Designing a minibinder against a SpoVT-AbrB domain protein

The target is a SpoVT-AbrB domain-containing protein from Thalassobacillus.

Target sequence: MELEKYRSRQLPKHPVIYMPVKWCRVFGINIGEEVDITCDKRNIFIERANPDSIYNKRYVTEKNAINIPKEIKEELGIEPYQLYSLYIDKKNERFIISLGHLEEPVFN

Starting binder sequence: GKKYSKEEEREMLAQVKKYAESALERYERKKREAEEKGDKEKIEKFEKFKEALMERYLEWLRRRQ

The predicted pose of the binder on its target:
Amino acid sequence: MELEKYRSRQLPKHPVIYMPVKWCRVFGINIGEEVDITCDKRNIFIERANPDSIYNKRYVTEKNAINIPKEIKEELGIEPYQLYSLYIDKKNERFIISLGHLEEPVFN
Amino acid sequence: GKKYSKEEEREMLAQVKKYAESALERYERKKREAEEKGDKEKIEKFEKFKEALMERYLEWLRRRQ
Repeated sequence: MELEKYRSRQLPKHPVIYMPVKWCRVFGINIGEEVDITCDKRNIFIERANPDSIYNKRYVTEKNAINIPKEIKEELGIEPYQLYSLYIDKKNERFIISLGHLEEPVFN
Repeated sequence: GKKYSKEEEREMLAQVKKYAESALERYERKKREAEEKGDKEKIEKFEKFKEALMERYLEWLRRRQ
């Protein structure tokens, strides 16, 4: 349905993804619990964990952030200070991280 | 664990299989790109990622049979 662009900025030197507290609350994503992290050719998807899946899982840190799995960092060529845009995908109750240009995500 | 209907179980299997196959294909493509560039470190990394994902996927399948 509709994607809401929430922010555009640079990743920190040690790349972590900070998630908006409001939308974490809406999606049922809580500090100290796991999220599922997947990717396609240019996007990272973050959503509430399904414990019966094989998807990469990371705990939400005290700063409401997740560490990017090594496999995803290597596949997408993620670098320190890389530009990204965070989108709210209300329909699928997930965050979409679009890397590179500040354009809307393209799903492959 | 959680109990699923036969249809829900079939759909979950299809989704996980599709994800695993897509990820393995992407890792293989990245490995081939690294081979063309002679980047030995990335060749080893993506081969290792493929092996780890395959092992996880096969274990997941085994538990459901």

All structures and effects described here come from computing and comparing predicted complexes, and none is measured.

1. Trp60Tyr changes a residue in the binder's second helix that lies against target Ile54 and hydrogen-bonds to the backbone of target Asp52. Predicted affinity rises, and this design becomes the parent sequence, on which further mutations are made. Tyr60 keeps the Ile54 contact, but neither it nor binder Arg64 now bonds to the Asp52 backbone. A smaller aromatic ring seems sufficient here, although the contacts do not explain the gain.

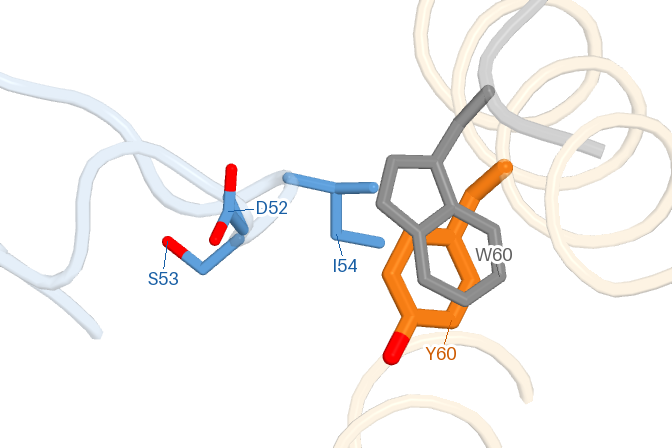
Trp60Tyr beside target Asp52, Ser53 and Ile54, with the old side chain in gray, the new one in orange and target residues in blue. Dashes in these pictures mark polar contacts in a single prediction; a bond that most other predictions lack is treated as absent in the text.

2. Tyr19Met, in the first helix, replaces a ring that rests on target Thr38 and Tyr55. The design comes out far behind in the prediction and is set aside. The binder can no longer be placed reliably on the target, so there are no new contacts to read. A flexible methionine probably cannot reproduce the broad, rigid surface of tyrosine, and it also lacks the hydroxyl.

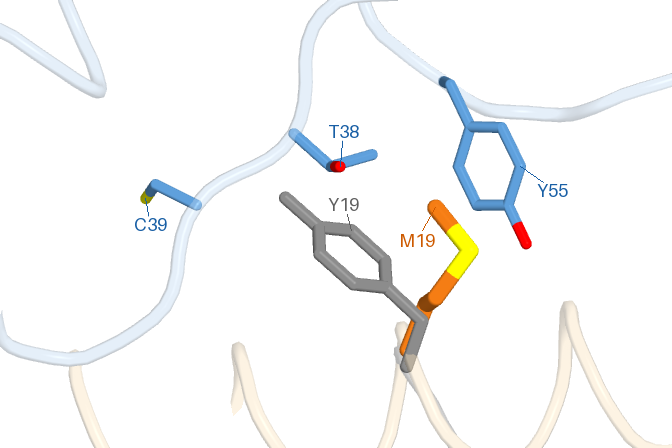
Tyr19Met overlaid on the parent's pose, with target Thr38, Cys39 and Tyr55.

3. Met12Tyr puts an aromatic ring at a first-helix position that only grazes target Asn50. The mutation is predicted to impair binding, so Met12 stays. Tyr12 packs against Asn50 and hydrogen-bonds to it, but binder Tyr57 loses its packing with target Ile54. The bulkier residue may shift the binder unfavorably, and a new hydrogen bond often gains little when it merely replaces one to water.

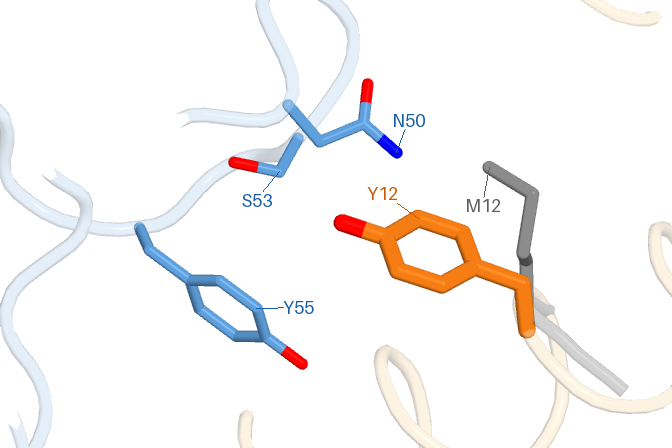
Met12Tyr near target Asn50, Ser53 and Tyr55.

4. Val16Leu+Lys45Asn alters both helices. Val16, in the first, contacts target Ile54, while Lys45, in the second, lies along target Glu74 and forms a salt bridge with it. Predicted affinity falls sharply, and neither mutation is kept. The model finds no dependable arrangement for the complex. Leucine may crowd Ile54, and neutral asparagine cannot supply a salt bridge, but the two effects cannot be separated.

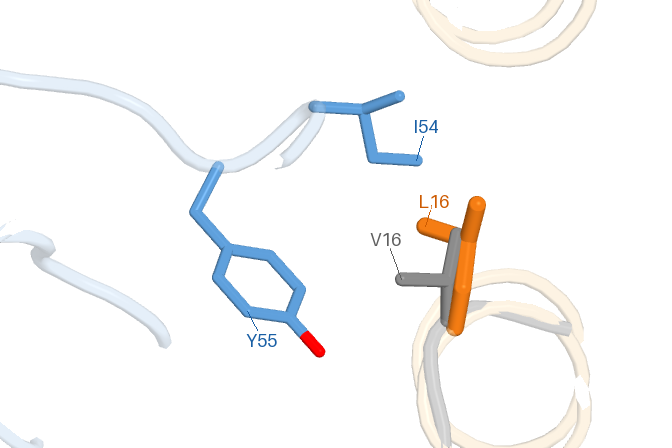
Val16Leu superimposed on the parent's pose, beside target Ile54 and Tyr55.

5. Val16Ala trims the side chain that meets target Ile54 to a methyl group. This design comes out far ahead in the prediction and becomes the parent sequence. Ala16 still reaches Ile54, binder Tyr4 and Met12 gain packing against target Asp52, and binder Gln15 hydrogen-bonds to target Tyr55. In exchange, binder Tyr19 leaves target Thr38, and binder Arg26 leaves target Cys39 and Asp40. The smaller residue probably lets the first helix settle toward the target loop that carries Ile54.

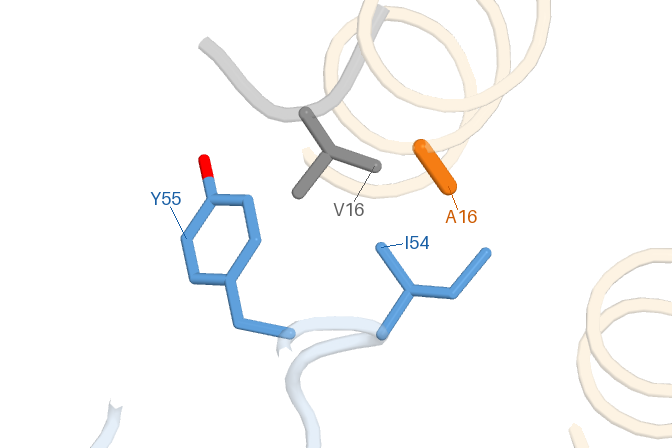
Val16Ala with target Ile54 and Tyr55.

6. Ala20Val+Tyr60Trp enlarges a first-helix residue with no consistent target contact and returns tryptophan to position 60. In the current parent, Tyr60 lies against target Ser53 and Ile54 and bonds to the backbone of target Asp52. The pair is predicted to improve binding, and both mutations are carried forward. Trp60 makes the same contacts and Val20 brushes Ile54, while binder Gln15 and Tyr57 lose packing with target Tyr55 and Ile54, respectively. Extra nonpolar surface around Ile54 may help, but neither mutation can be credited alone.

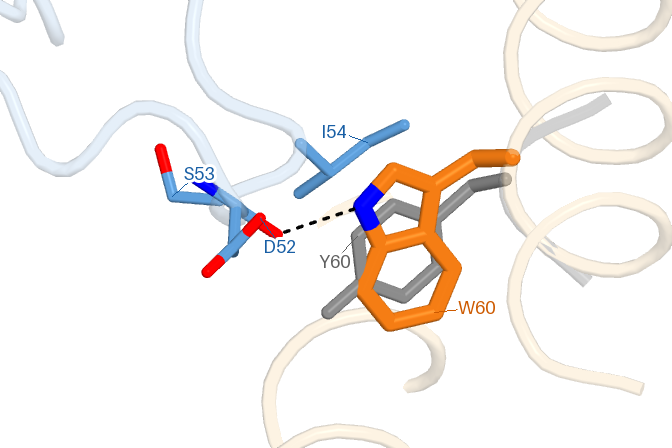
Tyr60Trp alongside target Asp52, Ser53 and Ile54.

7. Ala16Leu+Arg26Met changes two first-helix residues: the alanine against target Ile54, and an arginine that rests on target Glu75 and pairs with its charge. Predicted affinity falls steeply, and the parent sequence stands. No trustworthy binding geometry emerges. As in design 4, leucine at position 16 arrives together with the removal of a salt bridge, so crowding, lost charge pairing or both could be responsible.

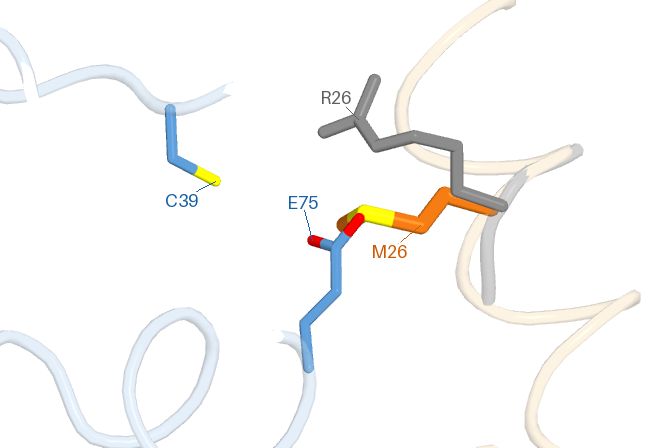
Arg26Met overlaid on the parent's pose, with target Cys39 and Glu75.

8. Phe46Val removes a second-helix ring that lies across target Glu74 and Glu75. The mutation is predicted to impair binding severely and is dropped. Val46 makes no lasting contact with the target, although binder Lys42 gains a salt bridge to Glu74 and binder Tyr57 regains target Ile54. Glutamate has nonpolar methylene groups behind its charged tip, and phenylalanine can probably cover these where valine is too short.

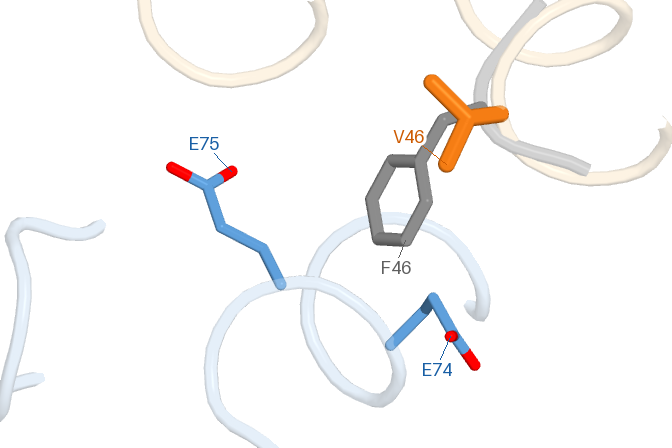
Phe46Val facing target Glu74 and Glu75.

9. Arg63Lys exchanges one positive residue for another near the end of the second helix, where the arginine has no regular partner on the target. Predicted affinity is essentially unchanged, and the parent keeps Arg63. Lys63 also stays clear of the target, which likely explains the tolerance. Elsewhere, a salt bridge appears between binder Lys42 and target Glu74 without evident benefit.

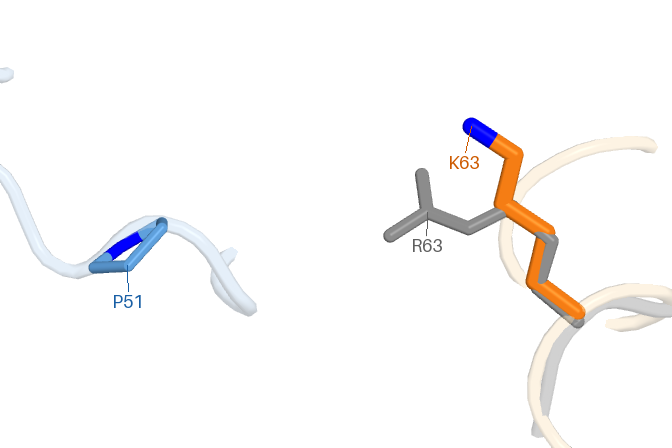
Arg63Lys shown with target Pro51.

10. Arg56Gln+Tyr57Leu changes neighbors in the second helix. Arg56 hydrogen-bonds to target Asn56 and to the backbone of target Ile54, while Tyr57 only skims Ile54. The design comes out far behind in the prediction and is discarded. Its position on the target is too uncertain for contacts to be assigned. Glutamine may lack the reach and hydrogen-bonding capacity of arginine, but loss of the tyrosine ring could also contribute.

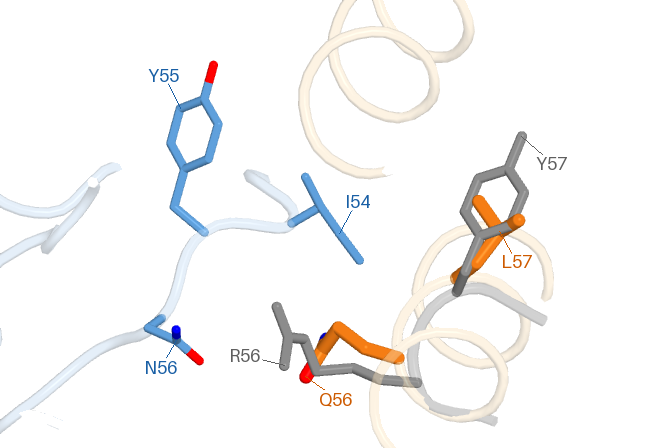
Arg56Gln+Tyr57Leu superimposed on the parent's pose, with target Ile54, Tyr55 and Asn56.

11. Phe49Leu replaces a second-helix ring that spans Lys70, Glu71 and Glu74 on a target helix. Predicted affinity falls, so Phe49 is retained. Leu49 touches only Glu71. Binder Gln15, Tyr27 and Tyr57 gain packing against target Tyr55, Glu75 and Ile54, respectively, without making up the difference. Hydrophobicity alone seems insufficient, perhaps because it takes a wide, flat ring to cover these long side chains together.

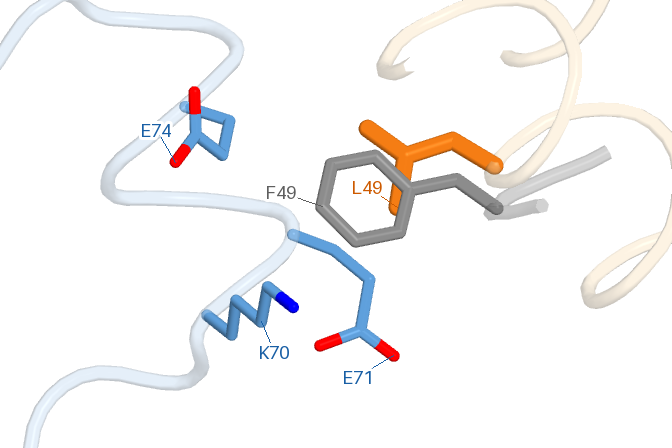
Phe49Leu beside target Lys70, Glu71 and Glu74.

12. Met12His+Arg26Asn alters the methionine that now rests on target Asp52 and the arginine salt-bridged to target Glu75. Together they are predicted to impair binding greatly, and neither is adopted. His12 merely grazes target Asn50, while Asn26 still contacts Glu75 through a hydrogen bond. Binder Tyr27 gains target Glu71, but binder Phe46 loses Glu75. A neutral hydrogen bond may be a poor substitute for charge pairing, though the lost Asp52 packing is also a plausible cause.

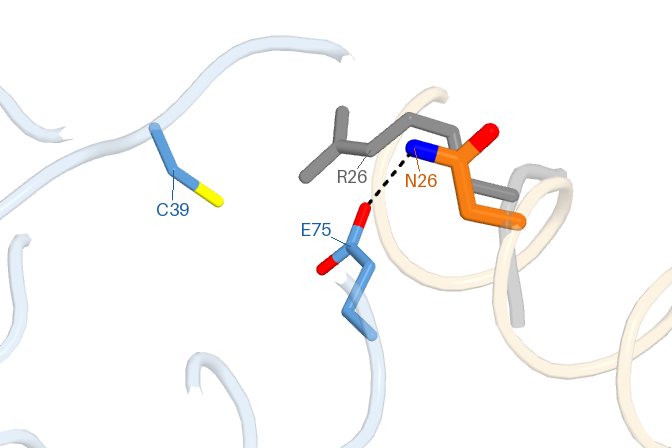
Arg26Asn with target Cys39 and Glu75.

13. Lys42Arg lengthens a positive second-helix residue that has only a glancing contact with target Glu74. The design comes out about level in the prediction, leaving the parent sequence as it is. Arg42 does form a salt bridge with Glu74. That glutamate already pairs with binder Lys45, so another positive partner may have little to add.

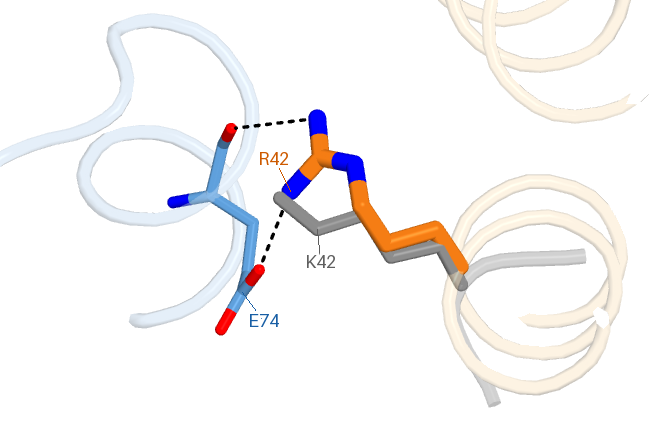
Lys42Arg near target Glu74.

14. Phe49Val+Arg63Val puts valine in place of both the ring covering target Lys70, Glu71 and Glu74 and an arginine with no stable target contact. Predicted affinity falls a long way, and the pair is rejected. Val49 reaches only Glu71, and Val63 stays off the target. Binder Lys30 loses its packing and backbone hydrogen bond with target Glu75, while binder Tyr27 gains Glu75 and binder Trp60 bonds to the backbone of target Ser53. Design 11 suggests that losing the ring contributes, but valine also suits helices poorly and could cost something at either position.

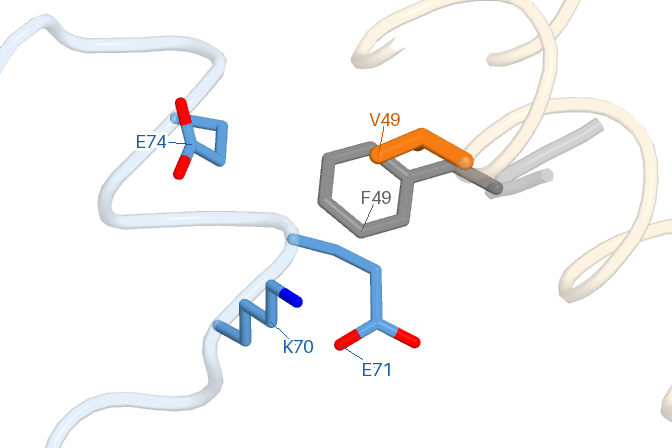
Phe49Val facing target Lys70, Glu71 and Glu74.

15. Val20Asn introduces a polar amide where valine lightly touches target Ile54. The design comes out behind in the prediction, and Val20 remains. Asn20 has no persistent target contact, and binder Trp60 loses its packing with target Ser53, although binder Gln15 and Tyr57 regain theirs with target Tyr55 and Ile54. A nonpolar residue is probably a better neighbor for isoleucine, and asparagine may also weaken the helix.

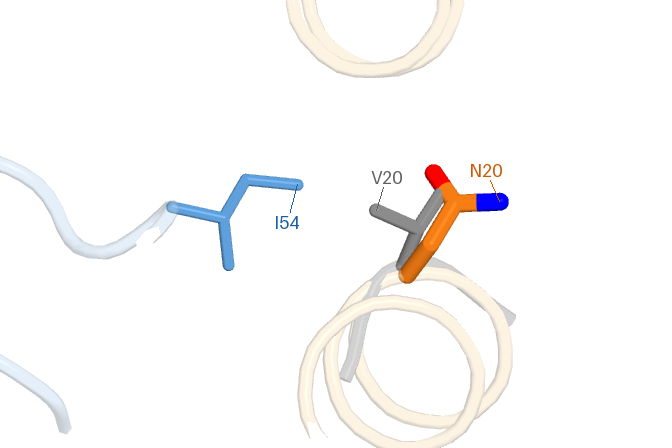
Val20Asn shown with target Ile54.

16. Met12Gly+Arg64Glu removes the side chain lying against target Asp52 and reverses the charge of a second-helix residue that just brushes the same aspartate. The combination is predicted to impair binding and is not kept. Gly12 loses contact, and Glu64 remains marginal. Binder Tyr4 and Ala16 lose target Asp52 and Ile54, respectively, while binder Tyr19 returns to target Thr38 and joins binder Arg26 in bonding to the backbone of target Cys39. This resembles a partial reversal of design 5. Lost packing, glycine's flexibility or repulsion between the acidic residues could each play a part.

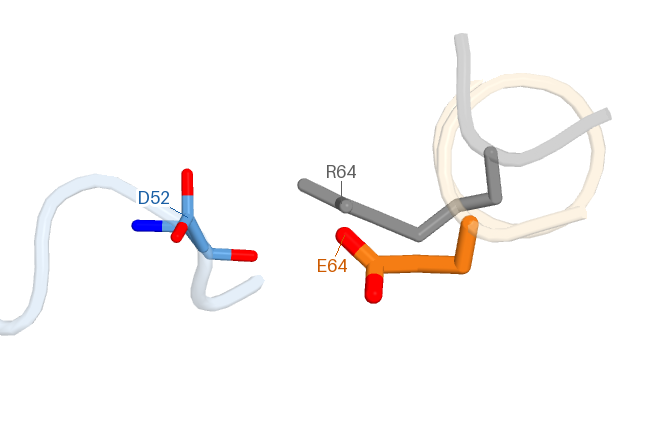
Arg64Glu beside target Asp52.

The best design overall is design 6, which comes out far ahead of the starting binder in the prediction and has a confidently modelled interface. It differs from the start by Val16Ala+Ala20Val, since position 60 has returned to tryptophan.

Final binder sequence: GKKYSKEEEREMLAQAKKYVESALERYERKKREAEEKGDKEKIEKFEKFKEALMERYLEWLRRRQ

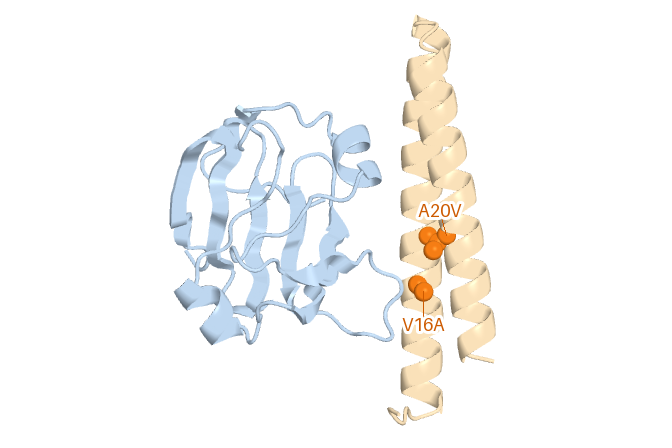
The final complex, with the target in pale blue, the binder in pale orange and the side chains changed by Val16Ala+Ala20Val as orange spheres.

The predictions favor a binder that holds two parts of this target. At the target loop from Asp52 to Asn56, they favor a small residue at binder position 16, where alanine facing target Ile54 gives the clearest gain from a single mutation. Around it, they prefer tyrosine to methionine at binder position 19, a small nonpolar residue at 20, and methionine over the alternatives tried at 12. Position 60 accommodates either tyrosine or tryptophan. Binder Tyr4, Gln15 and Arg56 supply hydrogen bonds to the loop, although none is tested alone.

At the target helix bearing Lys70, Glu71, Glu74 and Glu75, the predictions favor aromatic rings at binder positions 46 and 49. Positive residues flank them, with binder Arg26 and Lys45 forming salt bridges and Lys30 bonding to the target backbone. The case for keeping those salt bridges rests on paired mutations.

The changes to avoid are swapping the rings at binder positions 19, 46 and 49 for aliphatic side chains, placing asparagine at 20 and, probably, adding bulk at 16 or removing the charge at 26, 45 or 56. Exchanging lysine and arginine at 42 or 63 leaves predicted affinity about where it is.